# Refining a minibinder against a bacterial alanyl-tRNA synthetase

The starting design is a helical minibinder of 74 residues, modelled against a bacterial alanyl-tRNA synthetase, the enzyme that attaches alanine to its tRNA. Every structure and binding effect described here comes from computation, with no experiment behind it.

Target sequence, possibly a single domain of the enzyme: MTKKVFWDNPYLTELNTVVDTLENDEITLRETIFYAFSGGQESDCGTIEDYPVLEARKEGKQIYYKLPSDHKLKAGDHVLVLIDWRRRYQLMRLHFAAELVLELVCRRFSDVVKVGAHIAEDKARIDFQWYEKISPFINSLQEEAQHIIDIDEEIISAFSDEKNERRYWKINEFAQVPCGGTHVKRTGEIGQIRLKRQNPGKGKERIEIFIL

Starting binder: MSKKQPKLLSPEDVEELRRLAEANIEQMTPEERAELARELERELEALGVKDPEDFEKAFAFLLHKIASRFVDHI

Co-folded model of the target and the binder:
């Protein structure tokens, strides 16, 4: 089972490790910094021993990396893992911006249910089953989230259950929320945000989140 | 006490919440499922269901509670 170093230090952009298993064009690693799509957060982009990672997928607790079919790696090989930092940091900032917005929505509207979320390099989005118009509330939600960002709160990230790899983020006197993403250490790192409302269909509302 | 609540959920909305609830439960460990069950029992007792409207509120409450109980928030 691969050790997820991206939880220990999400700011780490390179890691020397060892190929653990290999089957066809997919490998696993003993340790990794390379996040696979999970919970709506997009995977990293980068390389393993100069091969481009074509896909990173999670199955249970294991992560599989698809490499070009002509790769020459073998189990036991020492490899350098590199990730695109600019992309990683945008994913971290946008993911936590979305966590703040979701928490604020759920506190304010007890009967609203999140039905989807996606964290990309350029924006985040949260989809809700929601019967009221969100337009009257979007500006106040943005102001509340921006306030938490502007006061630069510490974000605690830890295991609630290490065996099952359950994690949480916590901001003292605000919230403790289950989440396995790669988080910034402080809310101030998010910077200036903008929220936009969209209607993806009847009975649905979408909040898009951008970092300026 | 209906504040700005929408009317009863459409069949399509109920089905979506049911699918979300099933997916959430499927991701839980047996221990997590047991804790959820205990939490739901406590909350149902607090609701004090007596009238047909109370049954619908209890059902909607339970469905939302389970559908909102993510292993990961995002």

The binder's second helix lies across the target's strands, where its Asp13, Glu16, Leu17 and Leu20 meet a surface formed by Val113, Val115, Gln129, Tyr131 and Lys204. The binder's third helix reaches the target's Arg166, and its fourth rests against Asp111, Val113 and Lys114. The chain ends in a short loop, with His73 and Ile74 sitting between the target's strands and the helix that bears Glu99, Leu102 and Glu103.

Each mutant carries one change and is compared with the incumbent, the best design so far. Changes always refer to binder residues.

## 1. Histidine 73 to phenylalanine

In the terminal loop, His73 hydrogen-bonds to the target's Glu99 and touches Leu102, Glu103 and Val177, while its backbone bonds to Lys114 and Pro178. The mutant ranks far worse, and no reliable bound arrangement emerges. Phenylalanine keeps a ring but cannot donate a side-chain hydrogen bond, probably a poor match for the neighbouring glutamates.

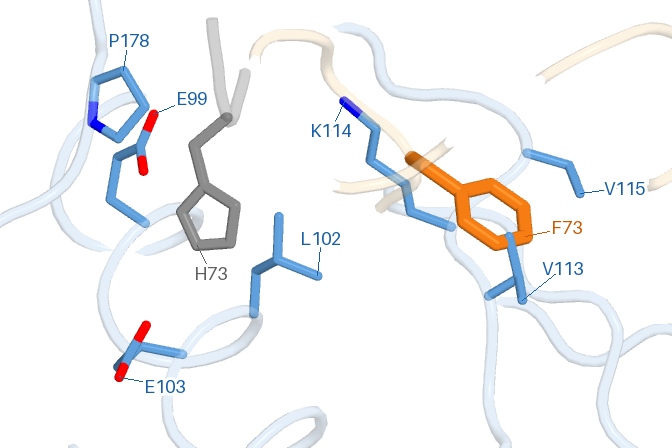
Histidine 73 (gray) to phenylalanine (orange), overlaid on the earlier pose, with target residues including Glu99, Leu102 and Glu103 in blue. Throughout, dashed lines are the polar contacts of just the one model drawn; the text goes by what most predictions agree on, which may be fewer bonds.

## 2. Leucine 9 to phenylalanine

Leu9, in the loop after the first helix, leans on the target's Tyr131. This change is expected to hurt, and it leaves the binder's placement uncertain. The rigid ring may be too bulky here, though there are no dependable contacts to confirm that.

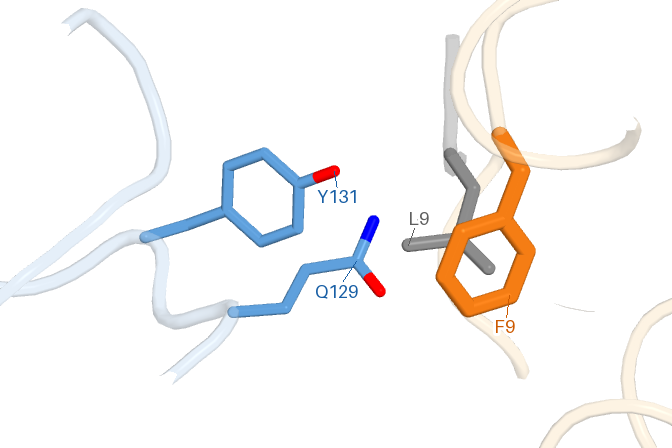
Leucine 9 to phenylalanine, beside the target's Gln129 and Tyr131.

## 3. Leucine 9 to threonine

The same leucine on the target's Tyr131 now becomes smaller and more polar. The mutant outperforms the incumbent in silico and takes its place. Thr9 still touches Tyr131. Farther away, the binder's Asp72 gains a hydrogen bond to the backbone of Cys179, while its His73 loses the one to Glu99. A compact side chain seems sufficient at this loop position.

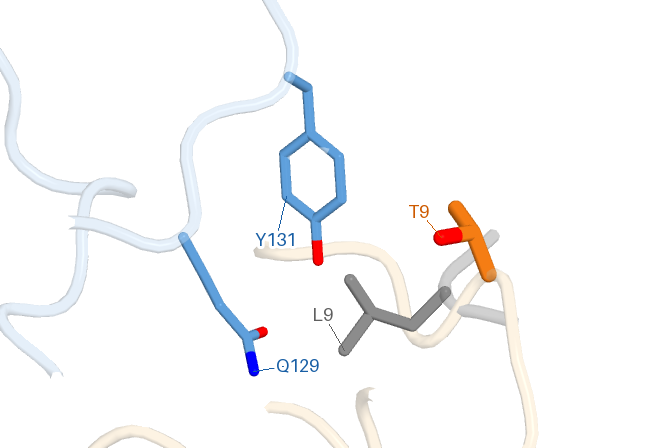
Leucine 9 to threonine, with Gln129 and Tyr131 of the target.

## 4. Leucine 8 to glutamate

Leu8 belongs to the first helix and has no lasting contact with the target. The modelled interface deteriorates. Glu8 finds no partner either, and although the binder's His73 regains contacts with Glu99 and Glu103, Thr9 leaves Tyr131 and Asp72 loses its new bond. The cost may come from unsettling the adjacent loop.

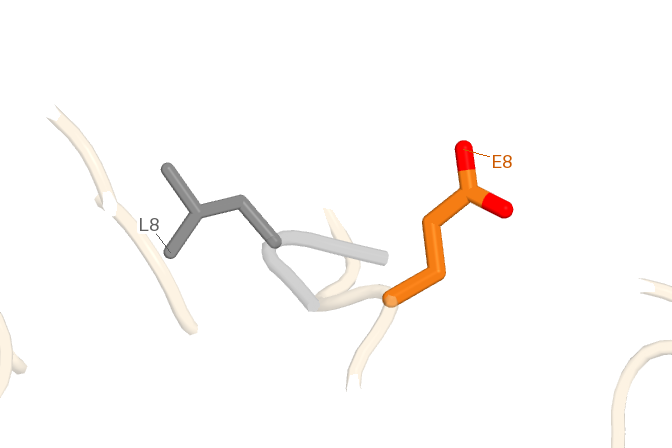
Leucine 8 to glutamate, with no target residue near enough to draw.

## 5. Aspartate 13 to glutamate

Asp13, in the second helix, rests against the target's Gln129 and bonds to it through its backbone. The mutant ranks lower. Glu13 keeps the contact but loses the hydrogen bond. Since the charge is unchanged, the extra length is the likely problem.

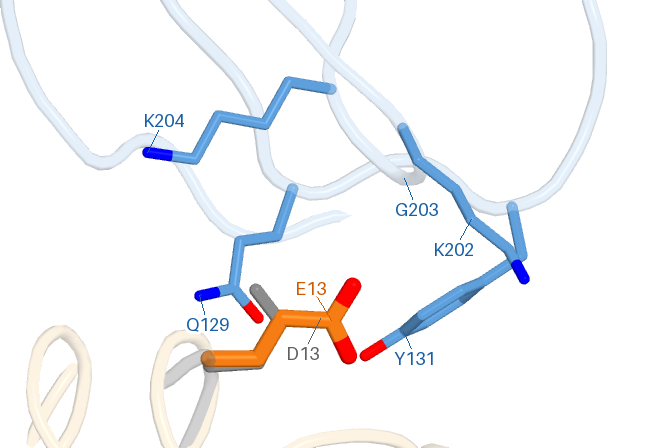
Aspartate 13 to glutamate, near the target's Gln129, Tyr131 and Lys204.

## 6. Serine 2 to isoleucine

Near the start of the chain, Ser2 only grazes the target's Ser110. The ranking is essentially unchanged, so the incumbent stays. Ile2 makes no persistent contact, and the binder's Thr29 drifts off Asn164. A hydrophobic side chain apparently has little to gain here.

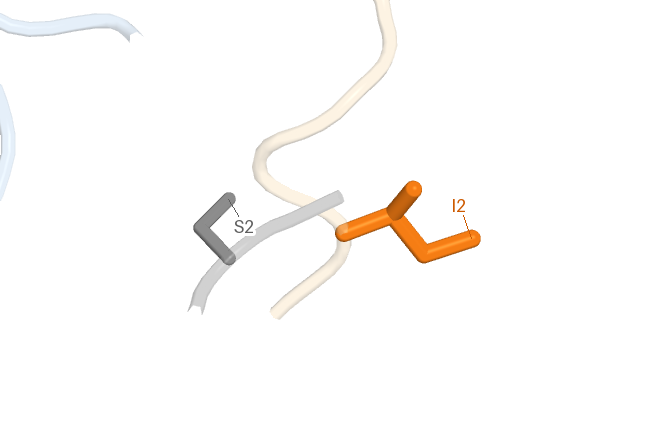
Serine 2 to isoleucine, with no target residue in drawing range.

## 7. Histidine 73 to arginine

In the incumbent, His73 touches the target's Leu102 and Val177 and keeps its backbone bonds to Lys114 and Pro178, but has no bond to Glu99. The modelled interface improves, and arginine is carried forward.

Arg73 preserves those contacts, forms salt bridges with Glu99 and Glu103, and hydrogen-bonds to the backbone of Glu99. Its long stem can lie along nonpolar residues while its broad, positive tip reaches both acids. That plausibly outweighs the losses elsewhere: the binder's Thr29, Asp72 and Ile74 give up interactions with Asn164, Cys179 and His95, respectively.

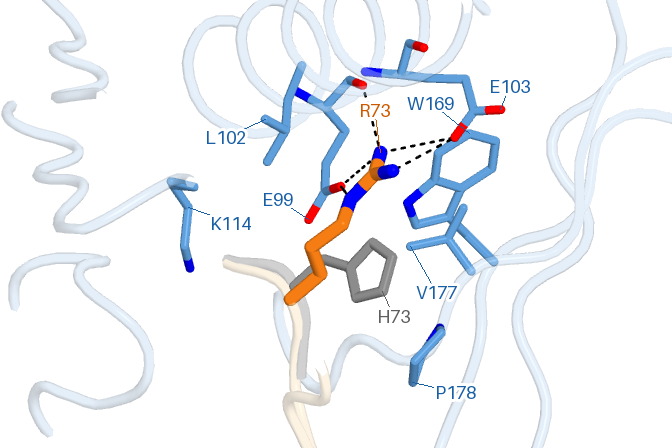
Histidine 73 to arginine, among the target's Glu99, Leu102, Glu103 and Val177.

## 8. Alanine 67 to tyrosine

Ala67, in the fourth helix, just brushes the target's Val113. The mutant ranks about level with the incumbent and is not kept. Tyr67 has no stable partner, but the helix shifts its contacts. The binder's Phe61 meets Asp111 and Val113 and its His64 bonds to the backbone of Lys114, while Phe70 and Val71 leave Lys114 and Arg166. Gains and losses may simply cancel.

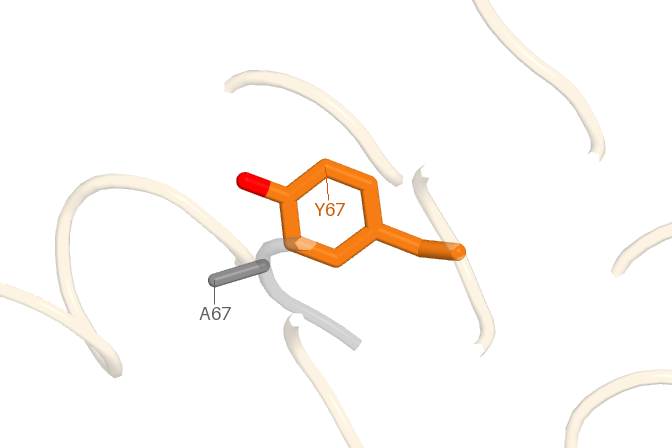
Alanine 67 to tyrosine, with no target residue close enough to show.

## 9. Arginine 73 to serine

Arg73 bridges the target's Glu99 and Glu103 and lies along Leu102 and Val177. Serine underperforms in silico. It retains the backbone bonds and adds hydrogen bonds to Glu99 and the Pro178 backbone, and the binder's Ile74 also gains one to Glu99. These apparently cannot replace the lost salt bridges and packing.

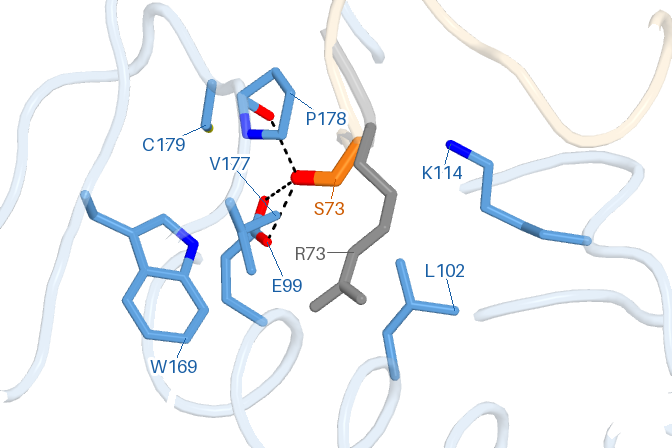
Arginine 73 to serine, with the target's Glu99, Leu102 and Pro178.

## 10. Arginine 73 to lysine

This change keeps the positive charge that Arg73 presents to the target's Glu99 and Glu103. The mutant ranks worse. Lys73 holds the backbone bonds and touches Leu102 and Val177, but forms neither salt bridge. Charge alone seems insufficient, and arginine's reach and spread of hydrogen-bond donors probably matter.

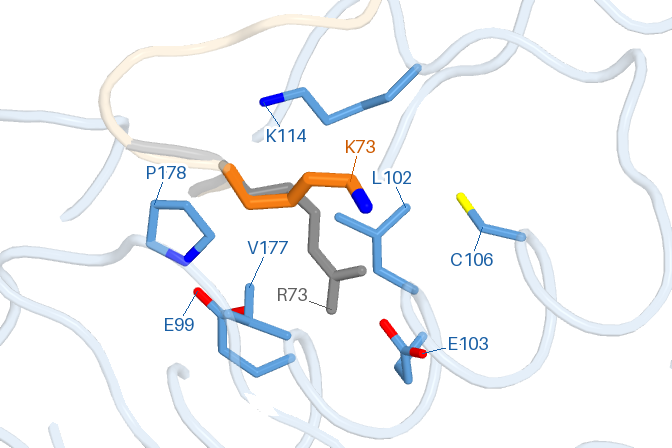
Arginine 73 to lysine, near the target's Glu99, Leu102 and Glu103.

## 11. Leucine 63 to alanine

Leu63 sits in the fourth helix without a regular partner on the target. The change is expected to help, and this mutant becomes the incumbent. Ala63 has no partner either. The binder's Phe61 settles onto Asp111 and Val113 and its His64 bonds to the backbone of Lys114, while Leu17, Phe70 and Val71 lose contacts with Val113, Lys114 and Arg166, respectively.

Removing bulk may let the helix seat differently. However, mutant 8 shows much the same rearrangement without a benefit, so these contacts do not fully explain the gain.

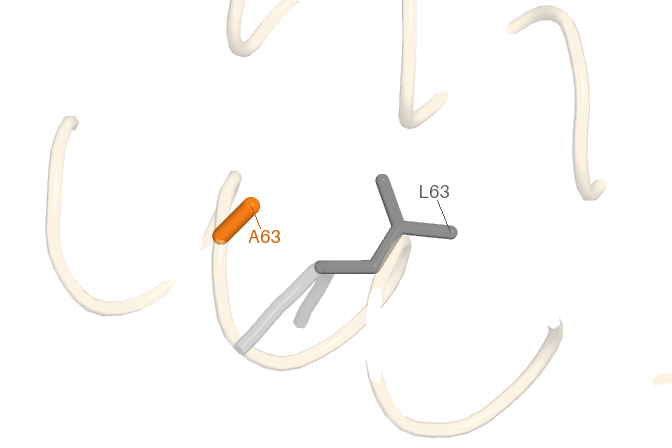
Leucine 63 to alanine, with no target residue nearby to draw.

## 12. Isoleucine 74 to glutamine

Ile74, the last residue, nestles among the target's His95, Ala98, Glu99, Leu102, Ala117 and Ile119. The mutant ranks far lower, with no trustworthy placement on the target. This pocket is largely nonpolar, and burying an amide in it is probably costly.

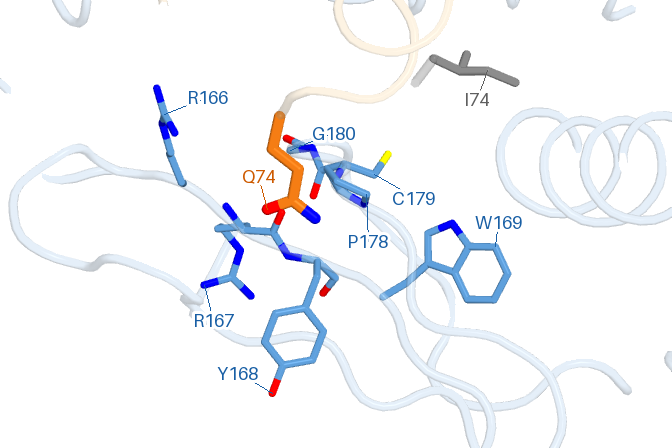
Isoleucine 74 to glutamine, overlaid on the earlier pose, with target residues including Arg166, Trp169 and Pro178.

## 13. Proline 6 to phenylalanine

Pro6, in the first helix, now makes only glancing contact with the target's Asp111. The mutant ranks higher and becomes the incumbent. Phe6 itself does not engage the target consistently. Instead, the binder's Met1 bonds to Asp111 through its backbone and Gln5 meets Asp111 and Tyr131, while Lys4 leaves Asp111. Removing proline's backbone constraint may let this segment settle more favorably.

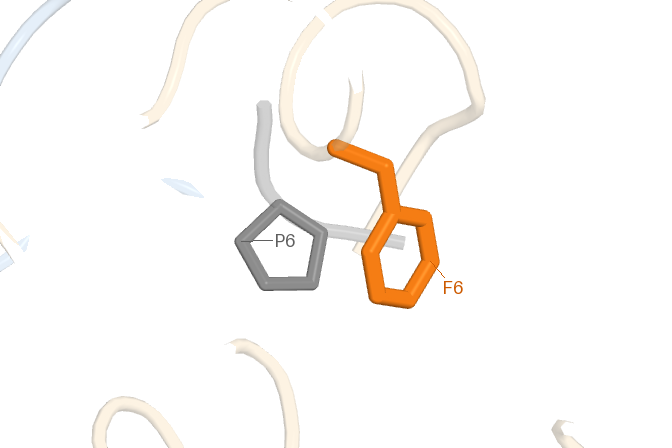
Proline 6 to phenylalanine, with no target residue within drawing distance.

## 14. Leucine 20 to tryptophan

Leu20 extends from the second helix onto the target's Val115. The modelled interface deteriorates sharply, and the binder's position becomes uncertain. Both side chains are hydrophobic, so size is the likely cause: tryptophan may prop the helix away from the strands.

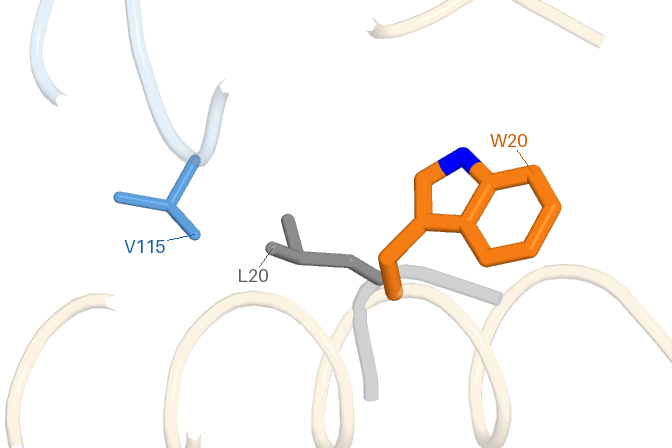
Leucine 20 to tryptophan, overlaid on the earlier pose beside the target's Val115.

## 15. Isoleucine 74 to threonine

Ile74 fills the pocket around the target's Ala98, Leu102 and Ile119, and threonine shares its branched shape. The mutant underperforms badly in silico, without a convincing bound structure. Threonine is shorter and carries a hydroxyl. Together with glutamine, it suggests that this pocket needs nonpolar bulk.

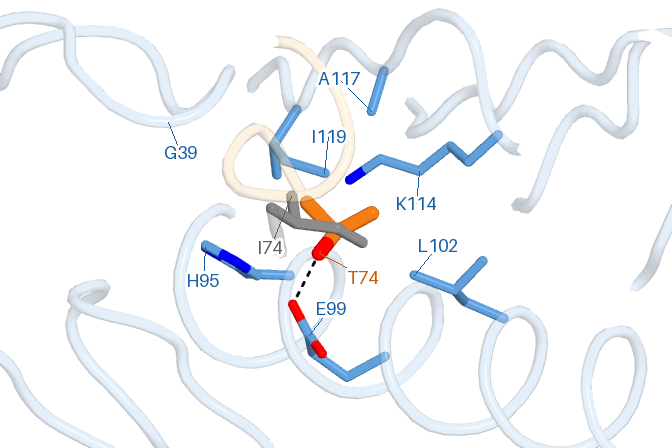
Isoleucine 74 to threonine, among the target's His95, Leu102, Ala117 and Ile119.

## 16. Aspartate 13 to glutamate

This change returns in a different background, where Asp13 touches the target's Gln129, hydrogen-bonds to Tyr131 and forms a salt bridge with Lys204. The mutant ranks much worse. Glu13 keeps only the bond to Tyr131, and the binder's Glu16 loses its bond to Gln129. The longer side chain probably disturbs a closely spaced polar network, which has more to lose here than in mutant 5.

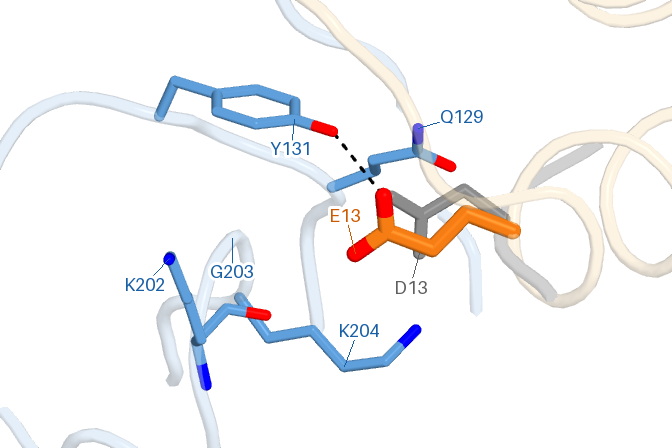
Aspartate 13 to glutamate, with Gln129, Tyr131 and Lys204 of the target.

## 17. Arginine 69 to tyrosine

Arg69, late in the fourth helix, makes only faint contact with the target's Pro178. The change is expected to hurt greatly, and no dependable pose results. So light a contact does not explain the loss, though arginine might support the binder's own structure.

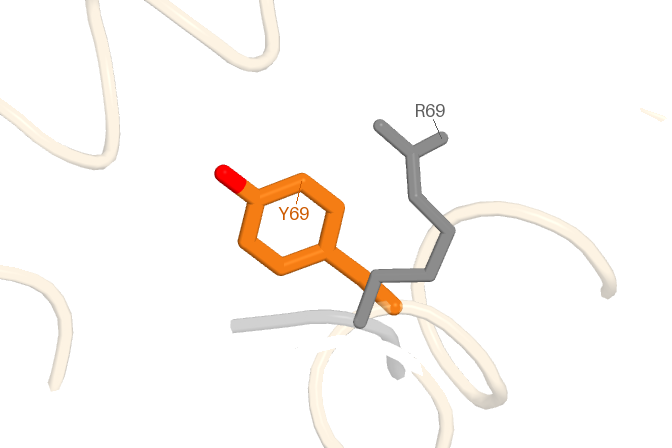
Arginine 69 to tyrosine, overlaid on the earlier pose, with no target residue near enough to show.

## The resulting design and what the target wants

The best design is mutant 13, which combines proline 6 to phenylalanine, leucine 9 to threonine, leucine 63 to alanine and histidine 73 to arginine. It ranks far better than the start, and its interface is predicted with confidence.

Final binder: MSKKQFKLTSPEDVEELRRLAEANIEQMTPEERAELARELERELEALGVKDPEDFEKAFAFLAHKIASRFVDRI

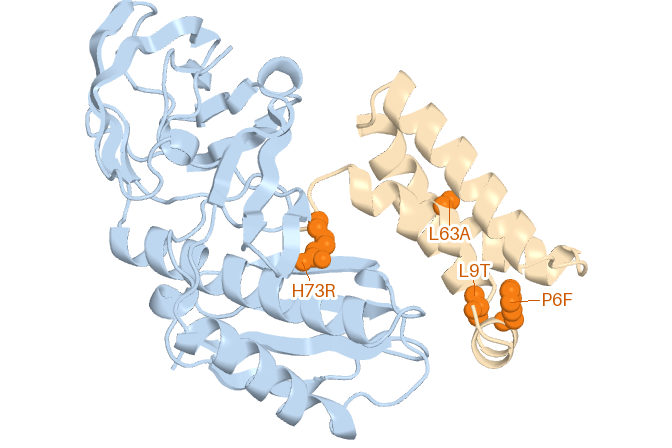
The final complex, with the target in pale blue, the binder in pale orange and the side chains that differ from the start as orange spheres.

The predictions favor a firm anchor at the binder's C-terminus. Position 74 calls for a nonpolar side chain such as isoleucine, filling the pocket by the target's Ala98, Leu102, Ala117 and Ile119. Position 73 does best with arginine, which bridges Glu99 and Glu103 while its backbone bonds to Lys114 and Pro178.

Along the binder's second helix, the models prefer a short acid at 13, working with Glu16 around the target's Gln129, Tyr131 and Lys204, and leucine at 20 against Val115. The binder's Phe61, His64 and Lys65 cover the target's Val113, and its Gln27, Glu32 and Phe70 engage Arg166, although none of these positions is varied. Phenylalanine at 6, threonine at 9 and alanine at 63 are also favored, probably through indirect effects, since none holds a steady target contact in the final model.

The predictions argue against polar residues at 74, phenylalanine, serine or lysine at 73, a longer acid at 13, and large rings at 9 or 20. They also favor leaving Leu8 and Arg69 in place, even though both have little direct contact with the target.